Fitting an antibody to a helical site on the exodeoxyribonuclease 7 small subunit

A helical surface that mixes acidic, basic and oily side chains poses a chemical problem: a binder has to cover the oily patches without stranding the charges beside them. The target here is the small subunit of exodeoxyribonuclease 7 from Syntrophomonadaceae, and the binder is an antibody Fv.

Target sequence: MENINFELALKRLEDIVSLIEKGQLDLDESIKLFEEGMKLSVFCQTELEKADNKIKLLLADEETGELKIISQD

Starting Fv: VH: EVQLVESGGGLVQPGGSLRLSCAASGYTFSNYEIHWVRQAPGKGLEWVGYNNPLVDFSNYNEKFKGRFTISSDKSKNTAYLQMNSLRAEDTAVYYCSRLDRETGFDYWGQGTLVTVSS VL: DIQMTQSPSSLSASVGDRVTITCRASQAIRSFLAWYQQKPGKAPKLLIYSASSLQTGVPSRFSGSGSGTDFTLTISSLQPEDFATYYCQEYNPISSTFGQGTKVEIK

Computed backbone of the complex, before any changes:
């Protein structure tokens, strides 16, 4: 998992949510923030799925007798 | 060393188009938004819009919607400002800057001049 | 839409003077307010971020204060290299707005 990119995406998403919650944006601004938030949420979900798949691969390698191979990203 | 270098400015006739580039180096490109800011001769700074390279999302000052498009190419560490249907009032120095959430626009390019005249 | 209004538009001062420039936001903003210095033919240079934090490499004679709608840049003892135009900026995540600028000139 790229912790730096995931963390930055999460921080940006938090900022977006905070701005929407303040209620000081017009409709067009809120829609644009929501659009960016949706893309960031998809990015975060994809990174979590990559991390889960790496864990499953490492477990399969242990079952075949291979040593730990994949470095953490 | 963080560097931003704009290019692509020049002289263009009204109604014409130009694409500006902002080449970034010295940092992880996808970690920071790239913002475009312009300054007409003798005038103040005017925000144009931004691109978030992590998700390739752009938003614009409403003044420019429909005429300007901001994008990026992570493989080249470069952001773009595509300007169409140019008018005389678009004559300005165009800067790119990165946005740091804590410090604001901490690094700026030197700017590229766009002149729109008949 | 947030508007940023600076006062004054220009001022004349002597080396050694204390200079104060104000910036007023049309609605309350968070502390995401920055101050920039710009000399002719050059890109803006960040001085102050988060309303009051001094950027690395900026002399300590520069300081910022304020919150809500009212913000101030102070130069405690003006130096020859400080004659420039100063801009405030609100830098929120979806948009940014600059003040119109304050030109500081030699008296």
């Amino acid at each position: 998992m790229e912790n730096i990119n995931f963390e930055l995406a999460l921080k940006r998403l938090e900022d977006i949510v905070s701005l929407i919650e303040k209620g000081q944006l017009d409709l067009d601004e809120s829609i644009k923030l929501f659009e960016e938030g949706m893309k960031l949420s998809v990015f975060c979900q994809t990174e979590l799925e990559k991390a889960d798949n790496k864990i499953k691969l490492l477990l399969a390698d242990e079952e075949t007798g291979e040593l730990k191979i994949i470095s953490q990203d | 060393e963080v560097q931003l270098v704009e290019s692509g400015g020049g002289l263009v006739q009204p109604g014409g188009s130009l694409r500006l580039s902002c080449a970034a180096s010295g940092y992880t490109f996808s970690n920071y938004e790239i913002h475009w800011v312009r300054q007409a001769p003798g005038k103040g700074l005017e925000w144009v819009g931004y691109n978030n390279p992590l998700v390739d999302f752009s938003n614009y000052n409403e003044k420019f919607k429909g005429r300007f498009t901001i994008s990026s190419d992570k493989s080249k560490n470069t952001a773009y400002l595509q300007m169409n249907s140019l008018r005389a009032e678009d004559t300005a120095v165009y800067y790119c800057s990165r946005l740091d959430r804590e410090t604001g626009f901490d690094y700026w390019g030197q700017g590229t001049l766009v002149t729109v005249s008949s | 839409d947030i508007q940023m209004t600076q006062s004054p538009s220009s001022l004349s001062a002597s080396v050694g003077d204390r200079v104060t420039i104000t910036c007023r936001a049309s609605q309350a903003i968070r502390s995401f307010l920055a101050w920039y210095q710009q000399k002719p033919g050059k890109a803006p240079k960040l001085l102050i971020y988060s309303a009051s934090s001094l950027q690395t490499g900026v002399p300590s004679r520069f300081s910022g204060s304020g919150s809500g709608t009212d913000f101030t840049l102070t130069i405690s003892s003006l130096q020859p290299e400080d004659f420039a135009t100063y801009y405030c900026q609100e830098y929120n995540p979806i948009s940014s707005t600059f003040g119109q600028g304050t030109k500081v000139e030699i008296k």

All structures and effects on binding are computed, and none is measured. H: and L: mark the antibody's heavy and light chains, numbered sequentially along each, while residues without a prefix belong to the target. The starting Fv, which serves as the first lead, has no reliable modelled placement on the target, so its contacts are unknown.

The first design pairs H:D56→Q in CDR-H2 with L:R30→S in CDR-L1, removing a charge from each loop. It is predicted to bind more weakly. Its placement is also uncertain, so contacts offer no explanation.

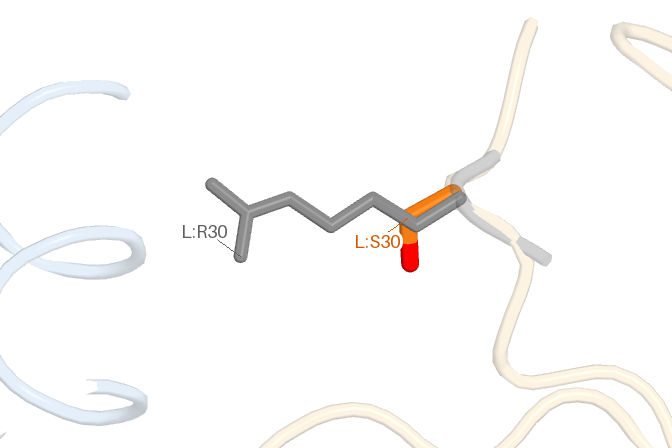
L:R30→S, with the old binder laid onto the new pose and no target residue near enough to draw; close-ups show old side chains in gray, new ones in orange and target residues in blue. Dashes in these pictures mark polar contacts in a single prediction; the description keeps to bonds found in a majority of the models.

Two swaps in the same loops, H:V55→F and L:R30→L, add hydrophobic surface. The result is a predicted loss, again without a dependable pose, and neither swap can be singled out.

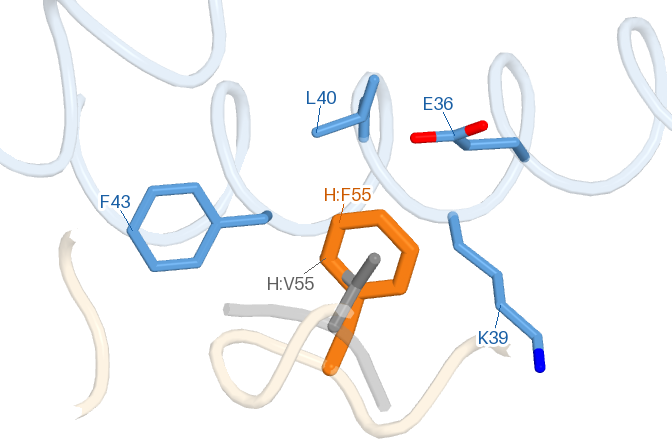
H:V55→F, with target residues E36, K39, L40 and F43.

H:T28→A trims a small polar side chain in CDR-H1. Predicted binding stays about the same, and the Fv still has no settled position.

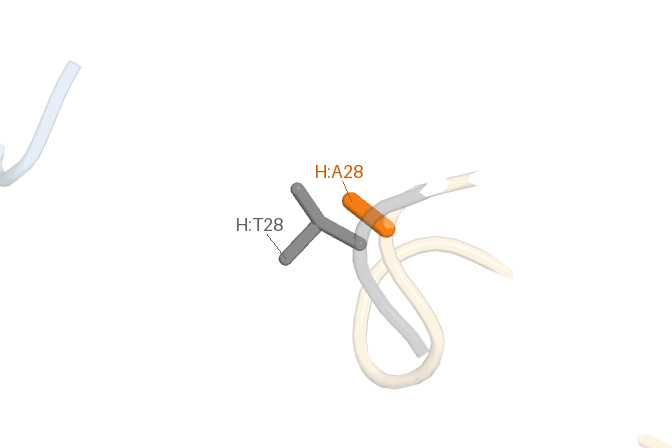
H:T28→A, with no target residue close enough to draw.

Further along that loop, H:S30→G and H:N31→I replace neighboring polar residues. Together they make little predicted difference and leave the pose unresolved.

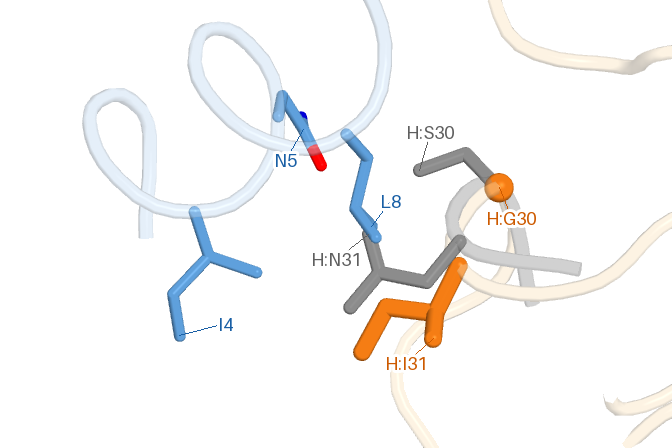
H:S30→G and H:N31→I, with target residues I4, N5 and L8.

H:F57→H makes a CDR-H2 ring more polar, while H:R101→N removes a charge from CDR-H3. This design is predicted to bind more weakly, with no trustworthy contacts to show why.

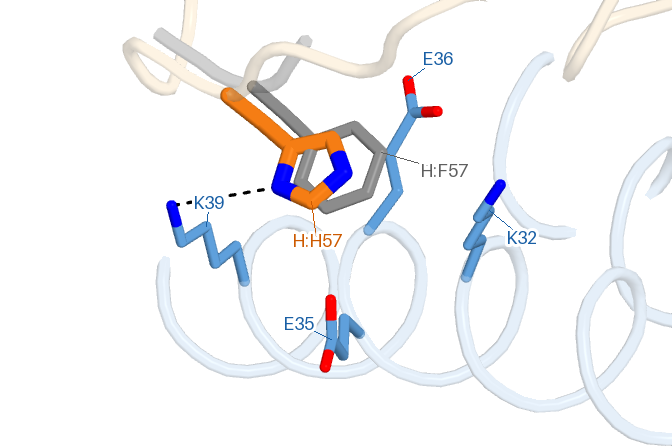
H:F57→H, with target residues K32, E35, E36 and K39.

H:N59→Y puts a large ring into CDR-H2, and L:S95→G removes a side chain from CDR-L3. The pair brings a predicted gain and becomes the current lead. The Fv now has a credible pose, in which H:Y59 rests against K32 and L:G95 makes no consistent target contact. A ring can lie along the hydrocarbon stem of lysine, and glycine may let its loop relax, but either swap could be responsible.

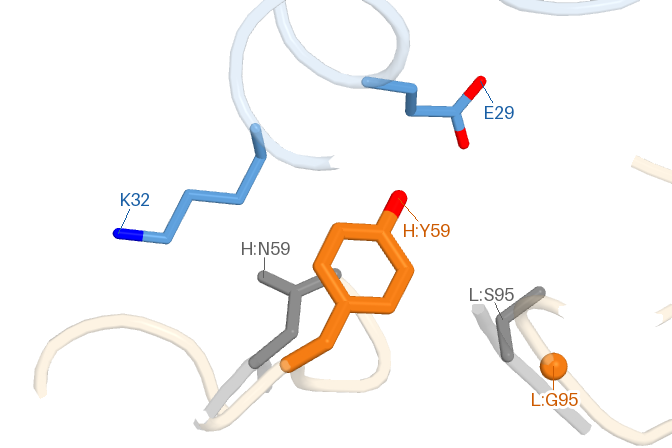
H:N59→Y and L:S95→G, with target residues E29 and K32.

In this lead, H:S30 grazes N5, and H:F57 lies against K32, E35 and E36. Combining H:S30→R with H:F57→L gives a predicted loss. The pose becomes uncertain again. Leucine may cover those long side chains less well than a flat ring does, though the added arginine could also matter.

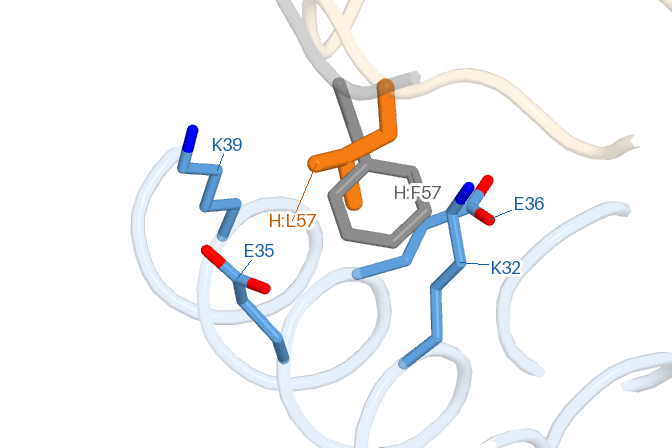
H:F57→L, with target residues K32, E35, E36 and K39.

H:F57→K, made alone, offers a positive charge to the same patch of K32, E35 and E36. The design is predicted to bind far more weakly and has no reliable placement. Despite the nearby glutamates, this spot probably needs broad packing against side-chain stems more than it needs an opposite charge.

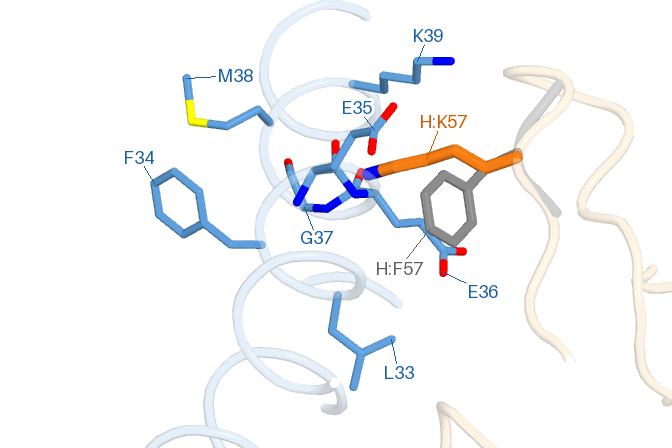
H:F57→K laid onto the earlier design's pose, with the target stretch from L33 to K39.

L:R30→Y replaces an arginine that hydrogen-bonds to S18 but sits near the like charge of K22. A large predicted loss follows, and the pose is no longer dependable. Any relief from repulsion seems to be outweighed by losing arginine's flexible, polar reach.

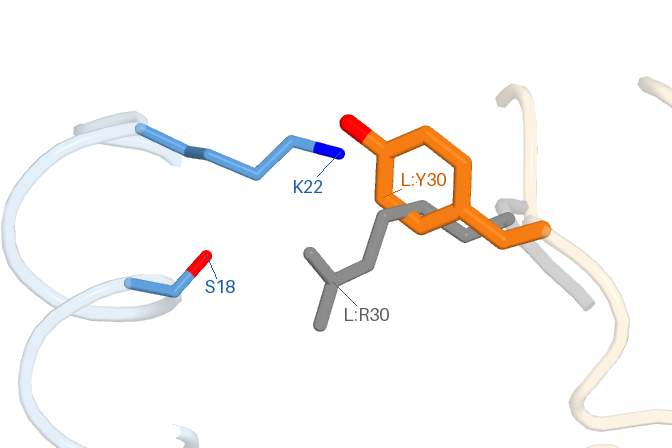
L:R30→Y laid onto the earlier design's pose, with target residues S18 and K22.

H:S30→D puts an acid where serine only brushes N5. This design is predicted to bind more tightly and takes over as the current lead. The aspartate has no steady partner on the target, while L:N92, on the other chain, gains a hydrogen bond to D15. The effect may be an indirect shift in how the Fv sits, which local contacts do not explain.

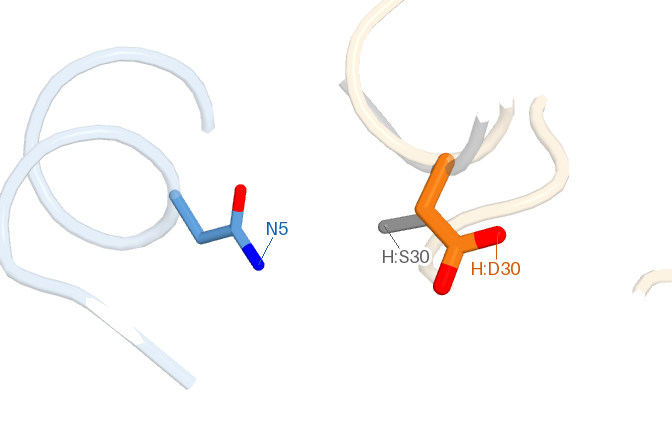
H:S30→D, with target residue N5.

H:T28→A is now made on the new lead, where the threonine has no lasting target contact. Predicted binding is essentially unchanged, and the lead stays. Alanine makes no steady contact either, as fits a position outside the interface.

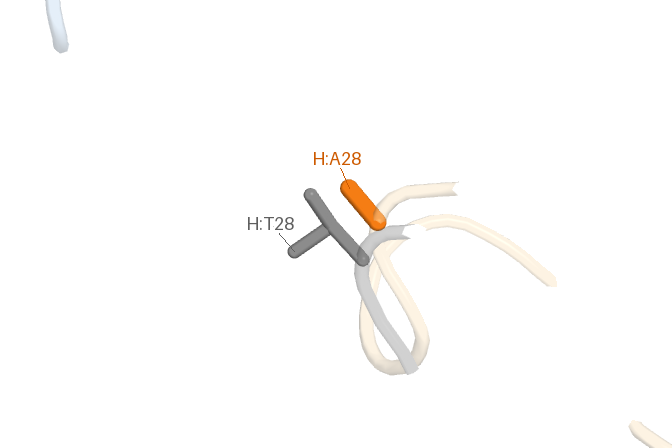
H:T28→A in the newer lead, with no target residue within drawing range.

L:R30→H shortens a side chain that, in the current lead, only just reaches D15. The outcome is a predicted loss. Histidine settles against K22 instead. Like tyrosine, it lacks arginine's length and dependable positive charge, which may be useful near the acidic D15.

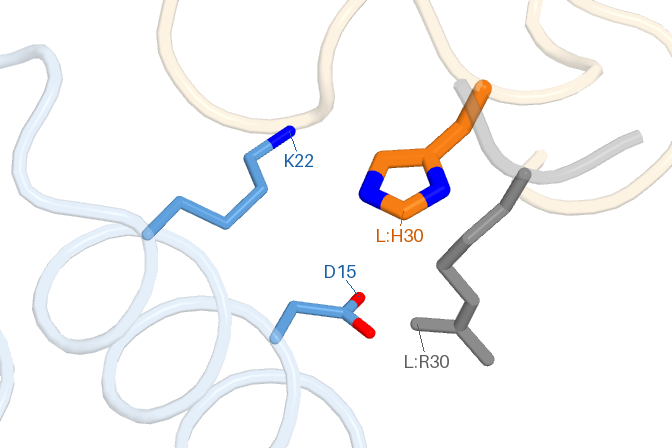
L:R30→H, with target residues D15 and K22.

H:E33→P, in CDR-H1, removes a glutamate that forms a salt bridge with R12 but lies close to the like-charged E36. The design is predicted to bind far more tightly and becomes the current lead. Proline packs against R12, and CDR-L3 gains contacts too, with L:N92 against D15 and L:P93 against I16. Removing the repulsion with E36 probably helps, and a compact, rigid residue may let the surfaces close up. A salt bridge has to be judged together with the charges around it.

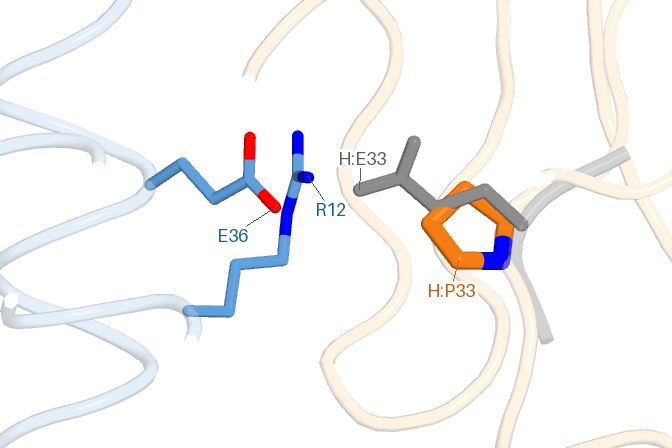
H:E33→P, with target residues R12 and E36.

H:Y50→F deletes the hydroxyl of a CDR-H2 tyrosine that hydrogen-bonds to R12 and E36 and packs against the latter. The predicted loss is large. The ring still touches E36 and H:F57 picks up K39, but the hydroxyl's bonds are gone, H:Y59 leaves L33, and L:N92 loses its hold on D15. The hydroxyl apparently satisfies both charged partners and helps seat the whole Fv.

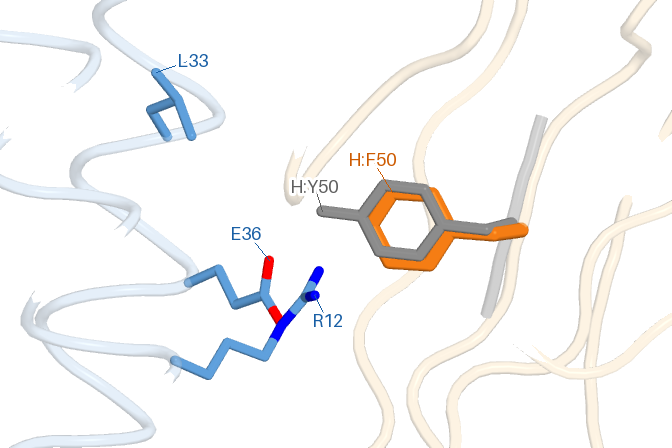
H:Y50→F, with target residues R12, L33 and E36.

H:F57→L is next paired with L:N92→S. The phenylalanine covers K32, E35 and E36, while the asparagine touches and hydrogen-bonds to D15. This design is predicted to bind much more weakly, and no reliable pose remains. Smaller side chains may loosen both contact areas, but their shares cannot be separated.

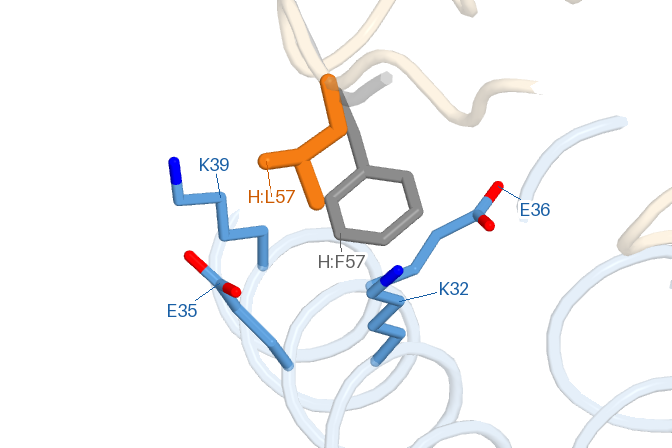
H:F57→L, with target residues K32, E35, E36 and K39.

L:I94→L changes only the branching of a CDR-L3 side chain nestled against L19 and L33. It yields a predicted loss. Leucine keeps the same partners, while H:R101 now comes close to the like charge of K11. A subtle difference in shape may shift the Fv, though the contacts leave the cause unclear.

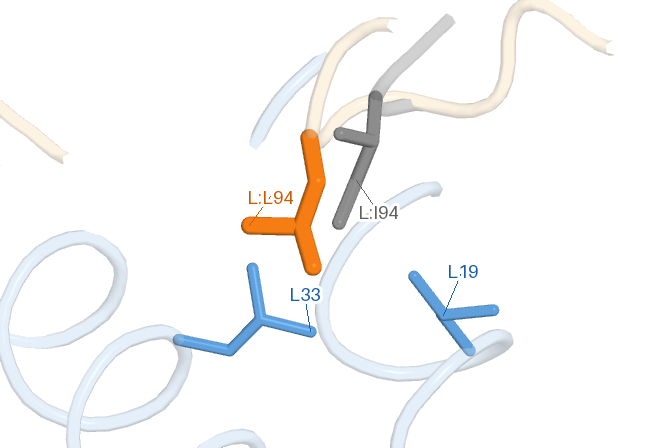
L:I94→L, with target residues L19 and L33.

L:P93→M replaces a proline that packs against D15, I16 and L19 and hydrogen-bonds to R12 through its backbone. Binding is predicted to be far weaker. Methionine retains only L19, and other contacts fall away: H:P33 with R12, H:Y59 with L33, and the hydrogen bond from L:N92 to D15. Proline probably holds CDR-L3 in a shape that supports the wider interface.

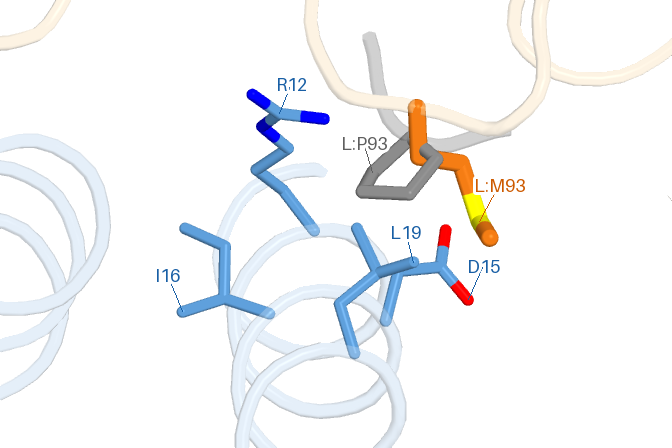
L:P93→M, with target residues R12, D15, I16 and L19.

The best design overall carries H:S30→D, H:E33→P, H:N59→Y and L:S95→G. It is predicted to bind far more tightly than the starting Fv, although its modelled interface is only moderately certain.

Final Fv: VH: EVQLVESGGGLVQPGGSLRLSCAASGYTFDNYPIHWVRQAPGKGLEWVGYNNPLVDFSYYNEKFKGRFTISSDKSKNTAYLQMNSLRAEDTAVYYCSRLDRETGFDYWGQGTLVTVSS VL: DIQMTQSPSSLSASVGDRVTITCRASQAIRSFLAWYQQKPGKAPKLLIYSASSLQTGVPSRFSGSGSGTDFTLTISSLQPEDFATYYCQEYNPIGSTFGQGTKVEIK

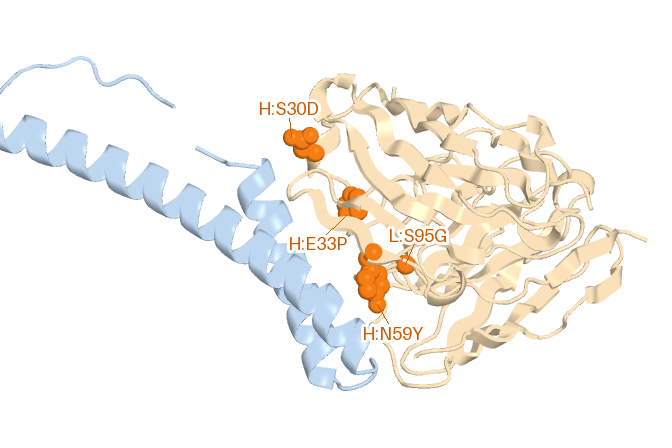
The final complex, with the target in pale blue, the binder in pale orange and side chains that differ from the start as orange spheres.

The predictions favor a binder that meets R12 and E36 with neutral groups: a tyrosine hydroxyl at H:50 bonding to both, and a compact proline at H:33. H:N52 adds a hydrogen bond to E36. They also favor aromatic rings at H:57, over K32, E35 and E36, and at H:59, over K32 and L33, although the tyrosine was only introduced alongside L:G95. Aspartate at H:30 is favored for reasons that remain unclear.

On the light chain, the predictions favor proline at L:93 and isoleucine at L:94 against the oily patch of I16, L19 and L33. D15 is met by the amide of L:N92 and by salt bridges from L:R30 and H:R101. The final model also places H:L54 against A9 and F43 and H:V55 against K39 and L40, contacts not tested on their own. The changes to avoid, by these predictions, are an acid at H:33, lysine at H:57, a ring in place of L:R30, loss of the H:Y50 hydroxyl, and reshaping L:P93 or L:I94, even with another hydrophobic residue.